# Tuning a nanobody against a SIR2 family deacetylase

A tryptophan juts from a helix of the target, an NAD-dependent protein deacetylase of the SIR2 family from Eubacteriales. Around it lie a second tryptophan, other nonpolar side chains and a few charges, forming the site our nanobody is modelled to cover. All structures and binding outcomes here come from computation, and none has been measured.

Target sequence: MLDIGRDISDSDFILIGLGEEWESCEMTEELQAAYEKLRKQIENRDYFVVTTVMDGWIHKMGFDNKRIVAPCGNWNYMQCKAACCPDIWMKGEGIGEVCPKCGAPLVENTVESKPYVETGYLSQWQIYMSWLQKSLNRKLLLLELGVGFRTPTVIRWPFEKTAYLNLKSRLYRVHEKLFQIPDNLEDRGISVPVNSVEWTLSV

Starting nanobody: QVQLVESGGGLVQVGGSLRLSCVVSGSSLFFASMGWYRQAPGKRREMVADINFLGITEYAGSVKGRFTISRDNAKKTSYLQMNNVKPEDTGVYYCRLLSYDEYWGQGTQVTVSS

Computed backbone of the complex, before any changes:
């Protein structure tokens, strides 16, 4: 019988892919409880979180921020619309509505702002790559929570390739609709056809 | 603005070697996959080689063992080393970057002559 708690305790490394099912304009009691549940399950483990979610909530939920990378950006930060400089600014910290260097409007620092200023995640990406290299050929638990195809190069496809190559790994893909795993993982791939926030609360 | 510029194409004799380069500007390469595709006259564009951000490579069967893809993230450059070329390797070679979106270069001609 497959048991996420047993797989967590048996793993050396835990890699969380946090996706679109967790994205929310508002922090609800349900979402907060799901973040707390997830954190408590992994906080004493060697974990890393890679996320396509842009709301920034995970950074406020007690996770170790050095173990999080968010390549798709964060709604709480602004960038120059023209990407004229590498600077980003937190909303509400006295910054006006225009870039202080070129006068273009300020827009959210996310992949939806084209061009996108990527400086906000660079250092965490380097840390993530180093962490991931240490997990190769080790007992690695890969857990996708609500990951779709919005930016499949960040989580979906790399997790499949990592699981295929690491025979000591297991991949859980938790998603209400997009739960299918390629056949080449055989019994190491576990599809969970449930909304991942709800699933996290139930396990 | 993302731009991909291929170079290194040209005329090469059967059994010879050629190295293609693709320089990327306007995008990071952190989680990107980089690839090379080719199109012969009258045929569909086909994958030749791909390399992802973990360094994992994939090759078309027709070029495996003869071609090598590599990447230099500091120079934002992808390379395709073509060894022991054959007449069927003739075509226009396109660089592909897959990151937040899919991007293509304009292509560089490779012609293999006997």
């Amino acid at each position: 019988m497959l048991d996420i708690g047993r797989d967590i305790s048996d793993s050396d490394f835990i890699l969380i892919g946090l996706g679109e099912e967790w994205e929310s304009c508002e922090m609800t009691e349900e979402l907060q409880a799901a973040y707390e549940k997830l954190r408590k399950q992994i906080e004493n483990r060697d974990y890393f979180v890679v996320t396509t979610v842009m709301d920034g909530w995970i950074h406020k939920m007690g996770f170790d921020n050095k173990r999080i990378v968010a390549p798709c950006g964060n709604w709480n930060y602004m960038q120059c619309k023209a990407a004229c400089c590498p600077d980003i600014w937190m909303k509400g910290e006295g910054i006006g509505e225009v870039c202080p260097k070129c006068g273009a409007p300020l827009v959210e620092n996310t992949v939806e702002s084209k061009p996108y200023v990527e400086t906000g995640y660079l250092s965490q990406w380097q840390i993530y790559m180093s962490w991931l290299q240490k997990s190769l050929n080790r007992k690695l638990l890969l857990l996708e929570l609500g990951v779709g195809f919005r930016t499949p190069t960040v989580i979906r496809w790399p997790f499949e390739k990592t699981a295929y190559l690491n025979l000591k790994s297991r991949l859980y893909r938790v998603h209400e609709k997009l739960f299918q795993i390629p056949d080449n993982l055989e019994d190491r791939g576990i599809s969970v056809p449930v909304n991942s926030v709800e699933w996290t609360l139930s396990v | 603005q993302v731009q991909l510029v291929e170079s290194g194409g040209g005329l090469v004799q059967v059994g010879g070697s050629l190295r293609l380069s693709c320089v990327v500007s306007g995008s990071s390469l952190f989680f990107a996959s980089m690839g090379w595709y080719r199109q012969a006259p009258g045929k569909r564009r086909e994958m030749v080689a791909d390399i992802n951000f973990l360094g994992i490579t994939e090759y078309a069967g027709s070029v495996k063992g003869r071609f090598t893809i590599s990447r230099d993230n500091a120079k934002k450059t992808s390379y395709l080393q073509m060894n022991n070329v054959k007449p069927e390797d003739t075509g226009v070679y396109y660089c592909r970057l897959l990151s937040y979106d899919e991007y293509w270069g304009q292509g560089t001609q490779v012609t293999v002559s006997s």

That first tryptophan, target Trp125, meets binder Phe30 and Phe31 from CDR1 and Phe53 from CDR2. The third binding loop, CDR3, rests Leu98 on target Trp157 and sets Tyr100 among the target's loops. Numbering is sequential along each chain, and each mutant is built from, and compared with, the best design so far.

## 1. Ser27Lys and Phe53Arg

Ser27Lys with Phe53Arg gives a large predicted loss. Binder Ser27 only grazes target Glu118, whereas Phe53 lies against target Trp125, Met129 and Pro158. The mutant cannot be placed reliably. A charge on that nonpolar patch is a plausible cause, although the two mutations are not separated.

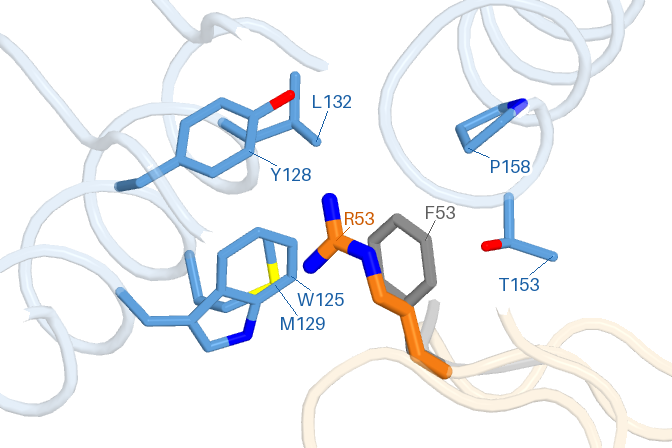
Phe53Arg overlaid on the earlier pose, with the old side chain gray, the new one orange, and target residues including Trp125, Met129 and Pro158 blue. Throughout, dashed lines are the polar contacts of just the one model drawn; a bond that most other predictions lack is treated as absent in the text.

## 2. Ile56Phe and Asp101Gly

Combining Ile56Phe and Asp101Gly brings a predicted loss. Beforehand, Ile56 in CDR2 touches target Leu165, and Asp101 in CDR3 forms a salt bridge with target Lys114. One mutation adds a rigid ring and the other deletes a charge, but without a trustworthy model of the complex, neither can be blamed.

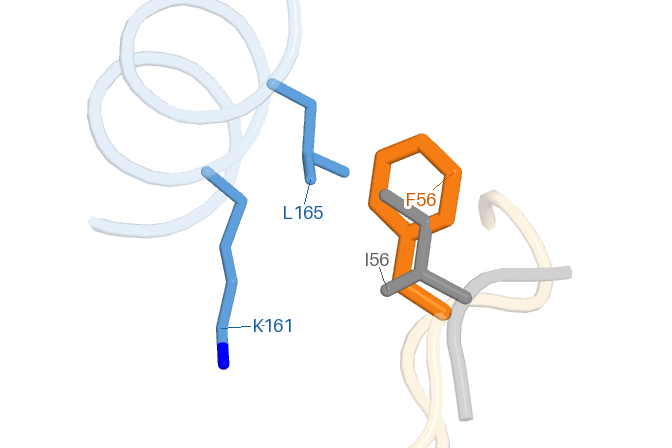
Ile56Phe beside target Lys161 and Leu165.

## 3. Ser28Glu and Asn52Leu

For Ser28Glu with Asn52Leu, the predicted loss is large. Binder Ser28 hydrogen-bonds to target Glu118, while Asn52 merely brushes target Lys161. The new contacts are uncertain, but glutamate at position 28 would bring two negative charges together, so repulsion may contribute.

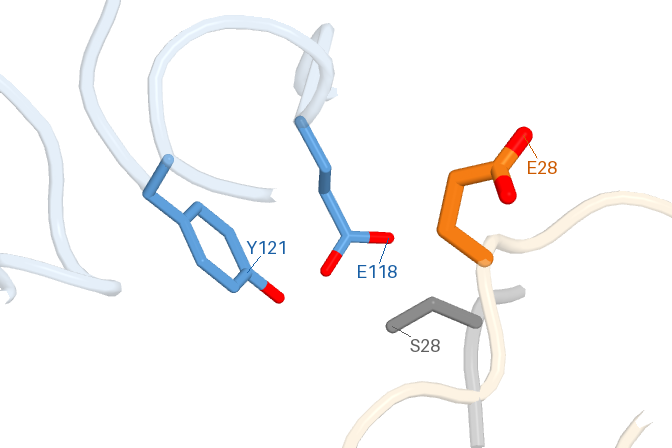
Ser28Glu overlaid on the earlier pose, near target Glu118 and Tyr121.

## 4. Leu98Asp

Leu98Asp alone produces a large predicted loss. The CDR3 leucine nestles against target Thr153 and Trp157, and its replacement leaves no dependable binding arrangement. Aspartate is shorter and costly to strip of water, which probably makes it a poor partner for the tryptophan ring.

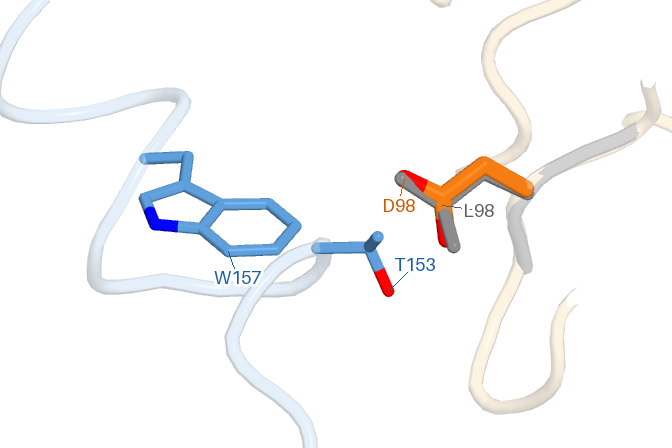
Leu98Asp overlaid on the earlier pose, with target Thr153 and Trp157.

## 5. Ser27Gln and Ile56Trp

Ser27Gln and Ile56Trp leave predicted binding essentially unchanged. Binder Gln27, like serine, hardly reaches target Glu118. Trp56 keeps the contact with target Leu165 and spreads onto Leu136, Lys161 and Thr162. A wider footprint need not mean a better design, and neither mutation is kept.

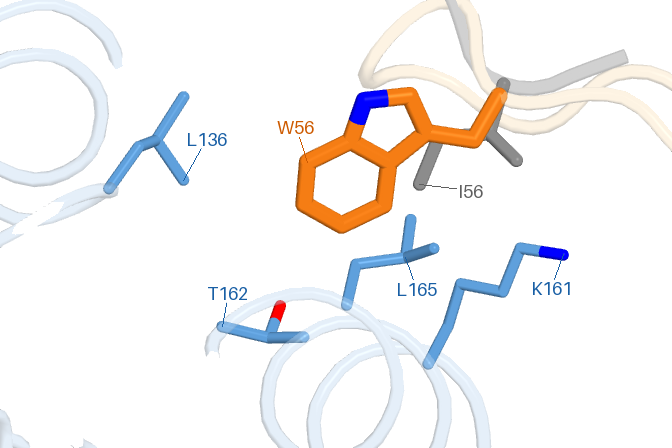
Ile56Trp among target Leu136, Lys161, Thr162 and Leu165.

## 6. Phe30Leu

The single mutation Phe30Leu leads to a large predicted loss. The original CDR1 ring sits against target Tyr121, Leu122 and Trp125; with leucine, the nanobody's position is uncertain. Since leucine is also hydrophobic, this aromatic patch seems to need the size or flat face of a ring.

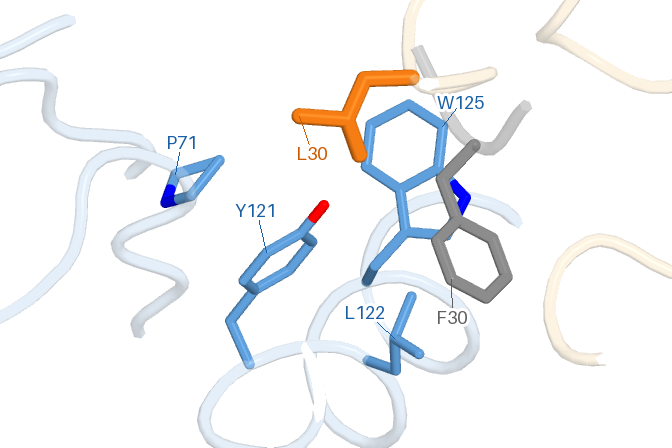
Phe30Leu with target Pro71, Tyr121, Leu122 and Trp125.

## 7. Phe30Met and Asp50Asn

Pairing Phe30Met with Asp50Asn results in a large predicted loss. Binder Asp50 scarcely meets target Lys161, while position 30 again gives up its ring beside target Tyr121 and Trp125. No reliable complex emerges. The previous mutant makes the missing ring the likelier cause, though neutralizing Asp50 may also matter.

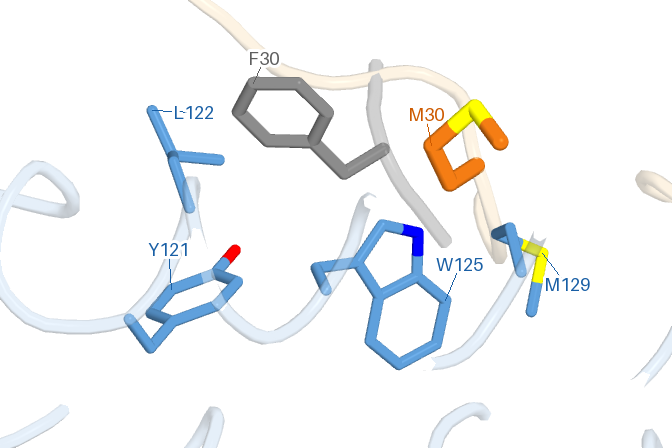
Phe30Met near target Tyr121, Leu122, Trp125 and Met129.

## 8. Phe53Asp and Tyr100Leu

With Phe53Asp and Tyr100Leu, a loss is predicted. Binder Tyr100 lies against target Cys72, Val111 and Tyr116, and hydrogen-bonds to Glu118, Tyr121 and the Pro71 backbone. Leucine's side chain cannot form such bonds, and aspartate puts a charge where Phe53 covered nonpolar surface. Either could hurt, and the mutant's own contacts remain unresolved.

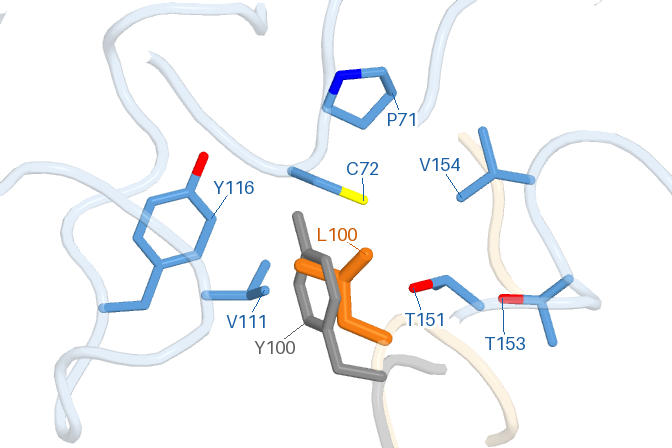
Tyr100Leu amid target Pro71, Cys72, Val111 and Tyr116.

## 9. Phe31Met and Phe53Tyr

Phe31Met plus Phe53Tyr incurs a large predicted loss. Binder Phe31 fits among target Pro71, Trp125, Thr153 and Val154, and Phe53 shares that tryptophan. The mutant has no convincing placement. Removing one ring or burying a hydroxyl on the other may be responsible. The starting nanobody remains the best design so far.

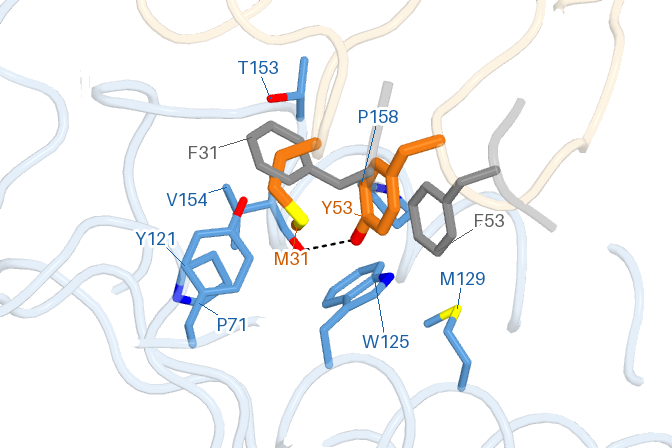
Phe31Met and Phe53Tyr around target Trp125, with Pro71, Met129, Val154 and Pro158.

## 10. Asn52Phe and Ser99Lys

Asn52Phe and Ser99Lys together yield a predicted gain. In CDR2, Phe52 lies against target Pro158 and Lys161, where asparagine only skimmed the lysine. In CDR3, Lys99 retains serine's backbone hydrogen bond to target Thr153 and adds a salt bridge to Glu118. Binder Glu58 also gains a salt bridge, to target Lys161. Better packing and complementary charges may both help, and both mutations are carried forward.

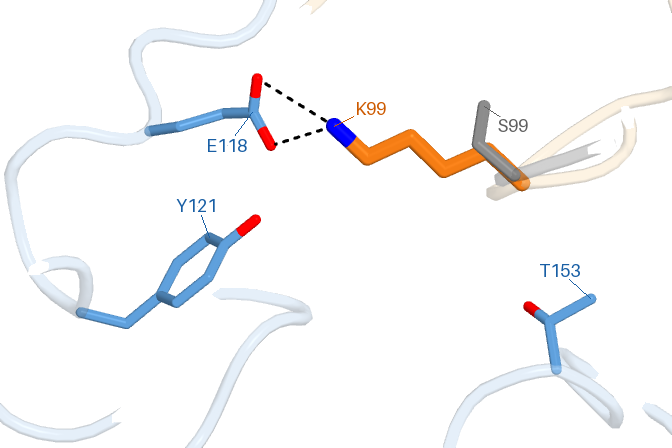
Ser99Lys with target Glu118, Tyr121 and Thr153.

## 11. Ala32Phe

Ala32Phe delivers a large predicted gain. The CDR1 alanine makes no lasting contact, but phenylalanine reaches target Thr153, Trp157 and Pro158, apparently filling space over nonpolar surface that a methyl group leaves open.

The loop's other contacts shift too. Binder Ser28 picks up target Leu122, Leu29 meets target Gln126, Phe30 trades target Leu122 for Thr153, and Phe31 leaves target Pro71 and Trp125. Because it is made alone, this mutation earns the credit, and it is kept.

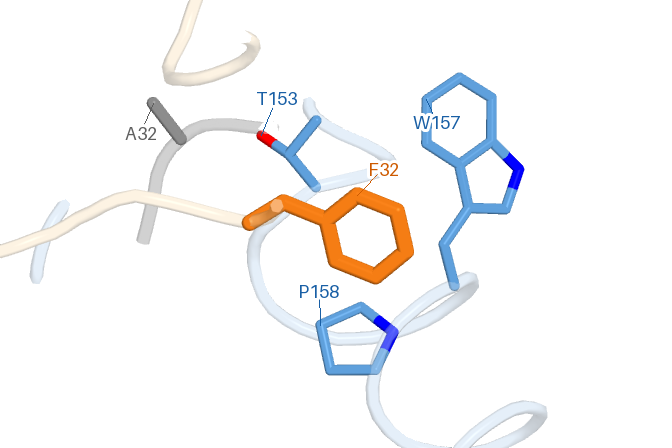
Ala32Phe beside target Thr153, Trp157 and Pro158.

## 12. Ser28Ile and Asp101Gly

From Ser28Ile and Asp101Gly comes a predicted gain. Neither new residue holds a steady contact, so the binder gives up serine's hold on target Glu118 and Leu122, along with the salt bridge to target Lys114. Binder Phe53 also leaves target Met129.

In exchange, binder Leu29 settles against target Leu122 and makes a backbone hydrogen bond with Trp125. CDR1 may be better seated, but the contacts do not fully explain the gain. Both mutations join the best design so far.

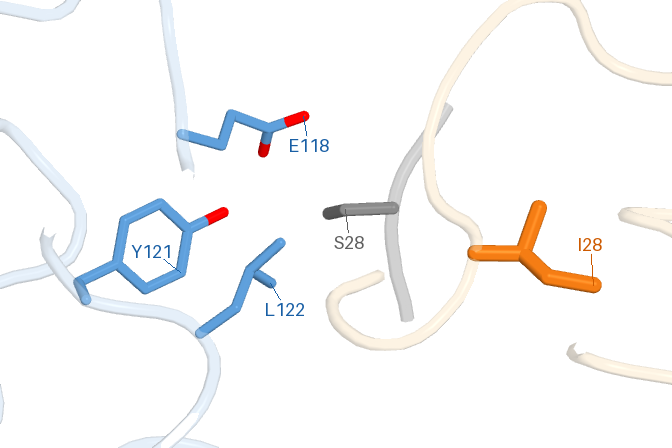
Ser28Ile near target Glu118, Tyr121 and Leu122.

## 13. Leu54Thr and Tyr100Gln

Leu54Thr with Tyr100Gln registers a predicted loss. Leu54 in CDR2 covers target Met129, Leu132, Gln133 and Leu136, whereas the smaller threonine touches Leu165 instead. Binder Gln100 preserves the hydrogen bonds to target Pro71 and Tyr121 but loses the ring's packing against Pro71 and Tyr116. Binder Phe30 also parts from target Val154, and Glu58 from target Lys161. Reduced nonpolar contact at either mutated position could account for the result.

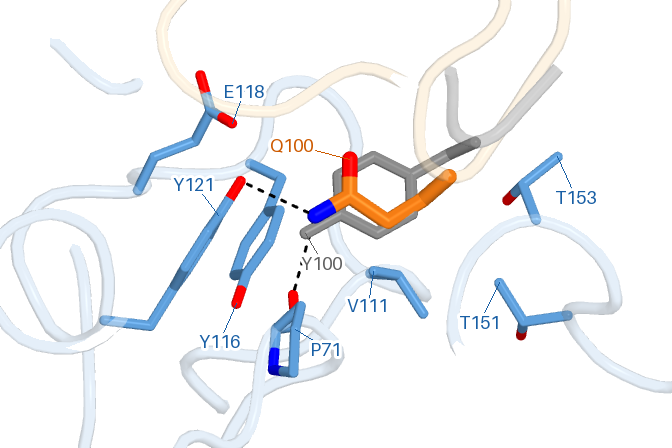
Tyr100Gln among target Pro71, Val111, Tyr116, Tyr121 and Thr151.

## 14. Leu29Lys

Introducing Leu29Lys causes a large predicted loss. The backbone hydrogen bond with target Trp125 survives, but leucine's contacts with target Leu122 and Gln126 disappear. This stretch of helix seems to prefer a branched, nonpolar partner to a flexible, charged one.

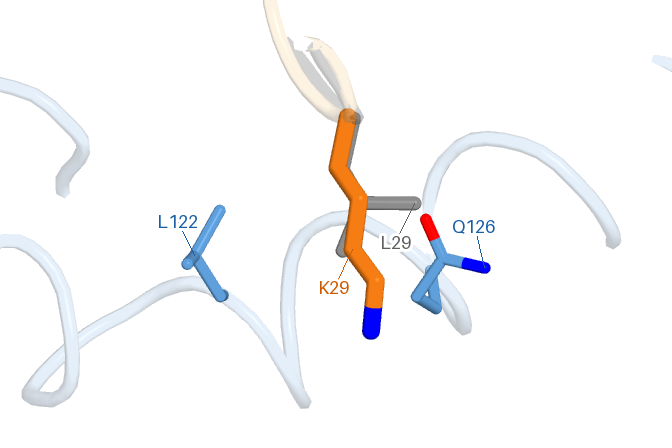
Leu29Lys beside target Leu122 and Gln126.

## 15. Phe32Ser and Lys99Arg

When Phe32Ser accompanies Lys99Arg, a large loss is predicted. Binder Ser32 no longer reaches target Thr153, Trp157 or Pro158. Other CDR1 contacts reshuffle: some form, but Leu29 lets go of target Leu122 and Trp125, and Phe30 of target Tyr121. Binder Arg99 keeps lysine's interactions and adds a hydrogen bond to target Tyr121. Given mutant 11, removal of the ring is the more probable cause.

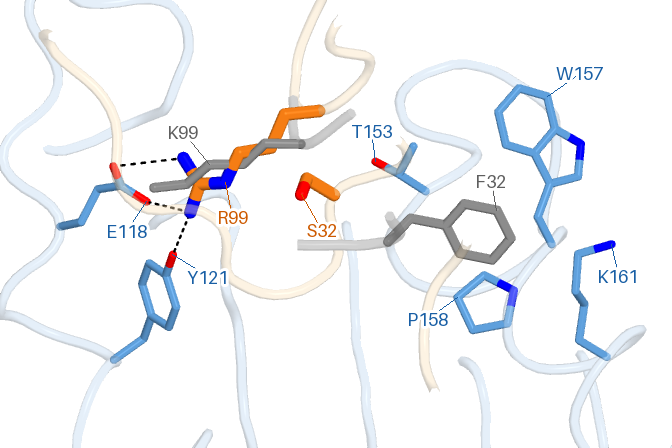
Phe32Ser and Lys99Arg with target Glu118, Tyr121, Thr153, Trp157 and Pro158.

## 16. Tyr100Thr

Tyr100Thr shows a predicted loss. Threonine still touches target Val111 and Thr151, but loses the packing against Pro71 and Tyr116 and the hydrogen bonds to Pro71 and Tyr121. Elsewhere, binder Phe53 regains target Met129 while Leu29 loses target Leu122. Threonine's hydroxyl probably cannot stand in for tyrosine's without the ring's reach and surface.

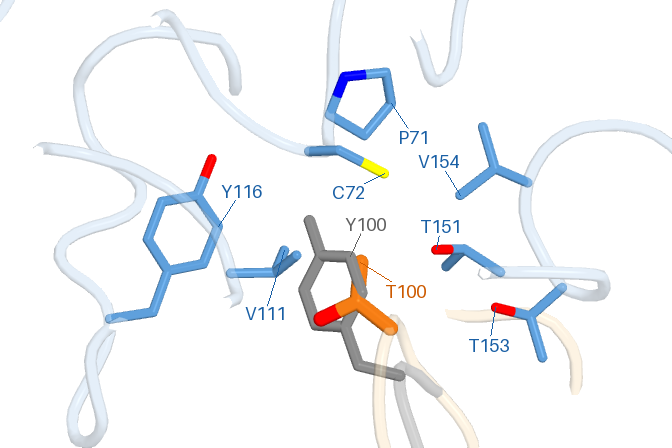
Tyr100Thr amid target Pro71, Val111, Tyr116 and Thr151.

## What this target wants from a binder

The best design overall is mutant 12, which carries Ser28Ile, Ala32Phe, Asn52Phe, Ser99Lys and Asp101Gly. It shows a large predicted gain over the start, with a confidently modelled interface.

Final nanobody: QVQLVESGGGLVQVGGSLRLSCVVSGSILFFFSMGWYRQAPGKRREMVADIFFLGITEYAGSVKGRFTISRDNAKKTSYLQMNNVKPEDTGVYYCRLLKYGEYWGQGTQVTVSS

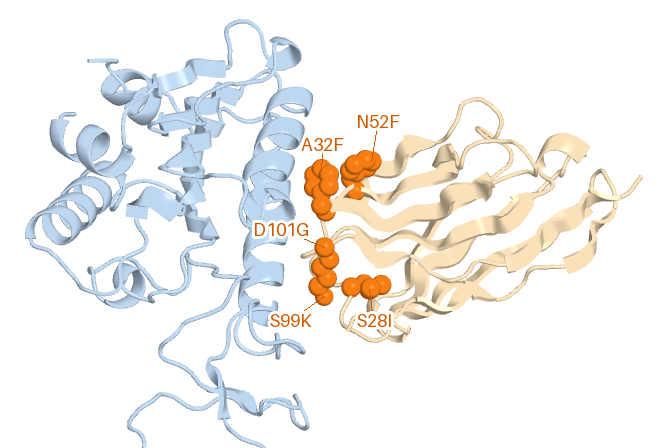
The whole final complex, with the target pale blue, the binder pale orange and side chains that differ from the start as orange spheres.

The predictions favor broad nonpolar coverage of the target's helices. In CDR1, that means leucine at 29 against target Leu122, phenylalanine at 30 against Tyr121 and Trp125, and phenylalanine at 32 against Trp157 and Pro158. CDR2 extends the cover with Phe52, Phe53, Leu54 and Ile56, and CDR3 adds Leu98. Binder positions 27 and 56 appear to allow some variation.

Polar groups are favored where they have partners. Binder Lys99 pairs with target Glu118, and binder Glu58 with target Lys161, while Tyr100 offers both a ring and hydrogen bonds to the target's loops. The salt bridge to target Lys114 appears dispensable in the final design.

The predictions argue against charges at binder positions 29, 53 and 98, an acid facing target Glu118, and removal of the rings at 30, 32 and 100. Single mutations support this advice at 29, 30, 32, 98 and 100; the rest depends on paired mutations and is less certain.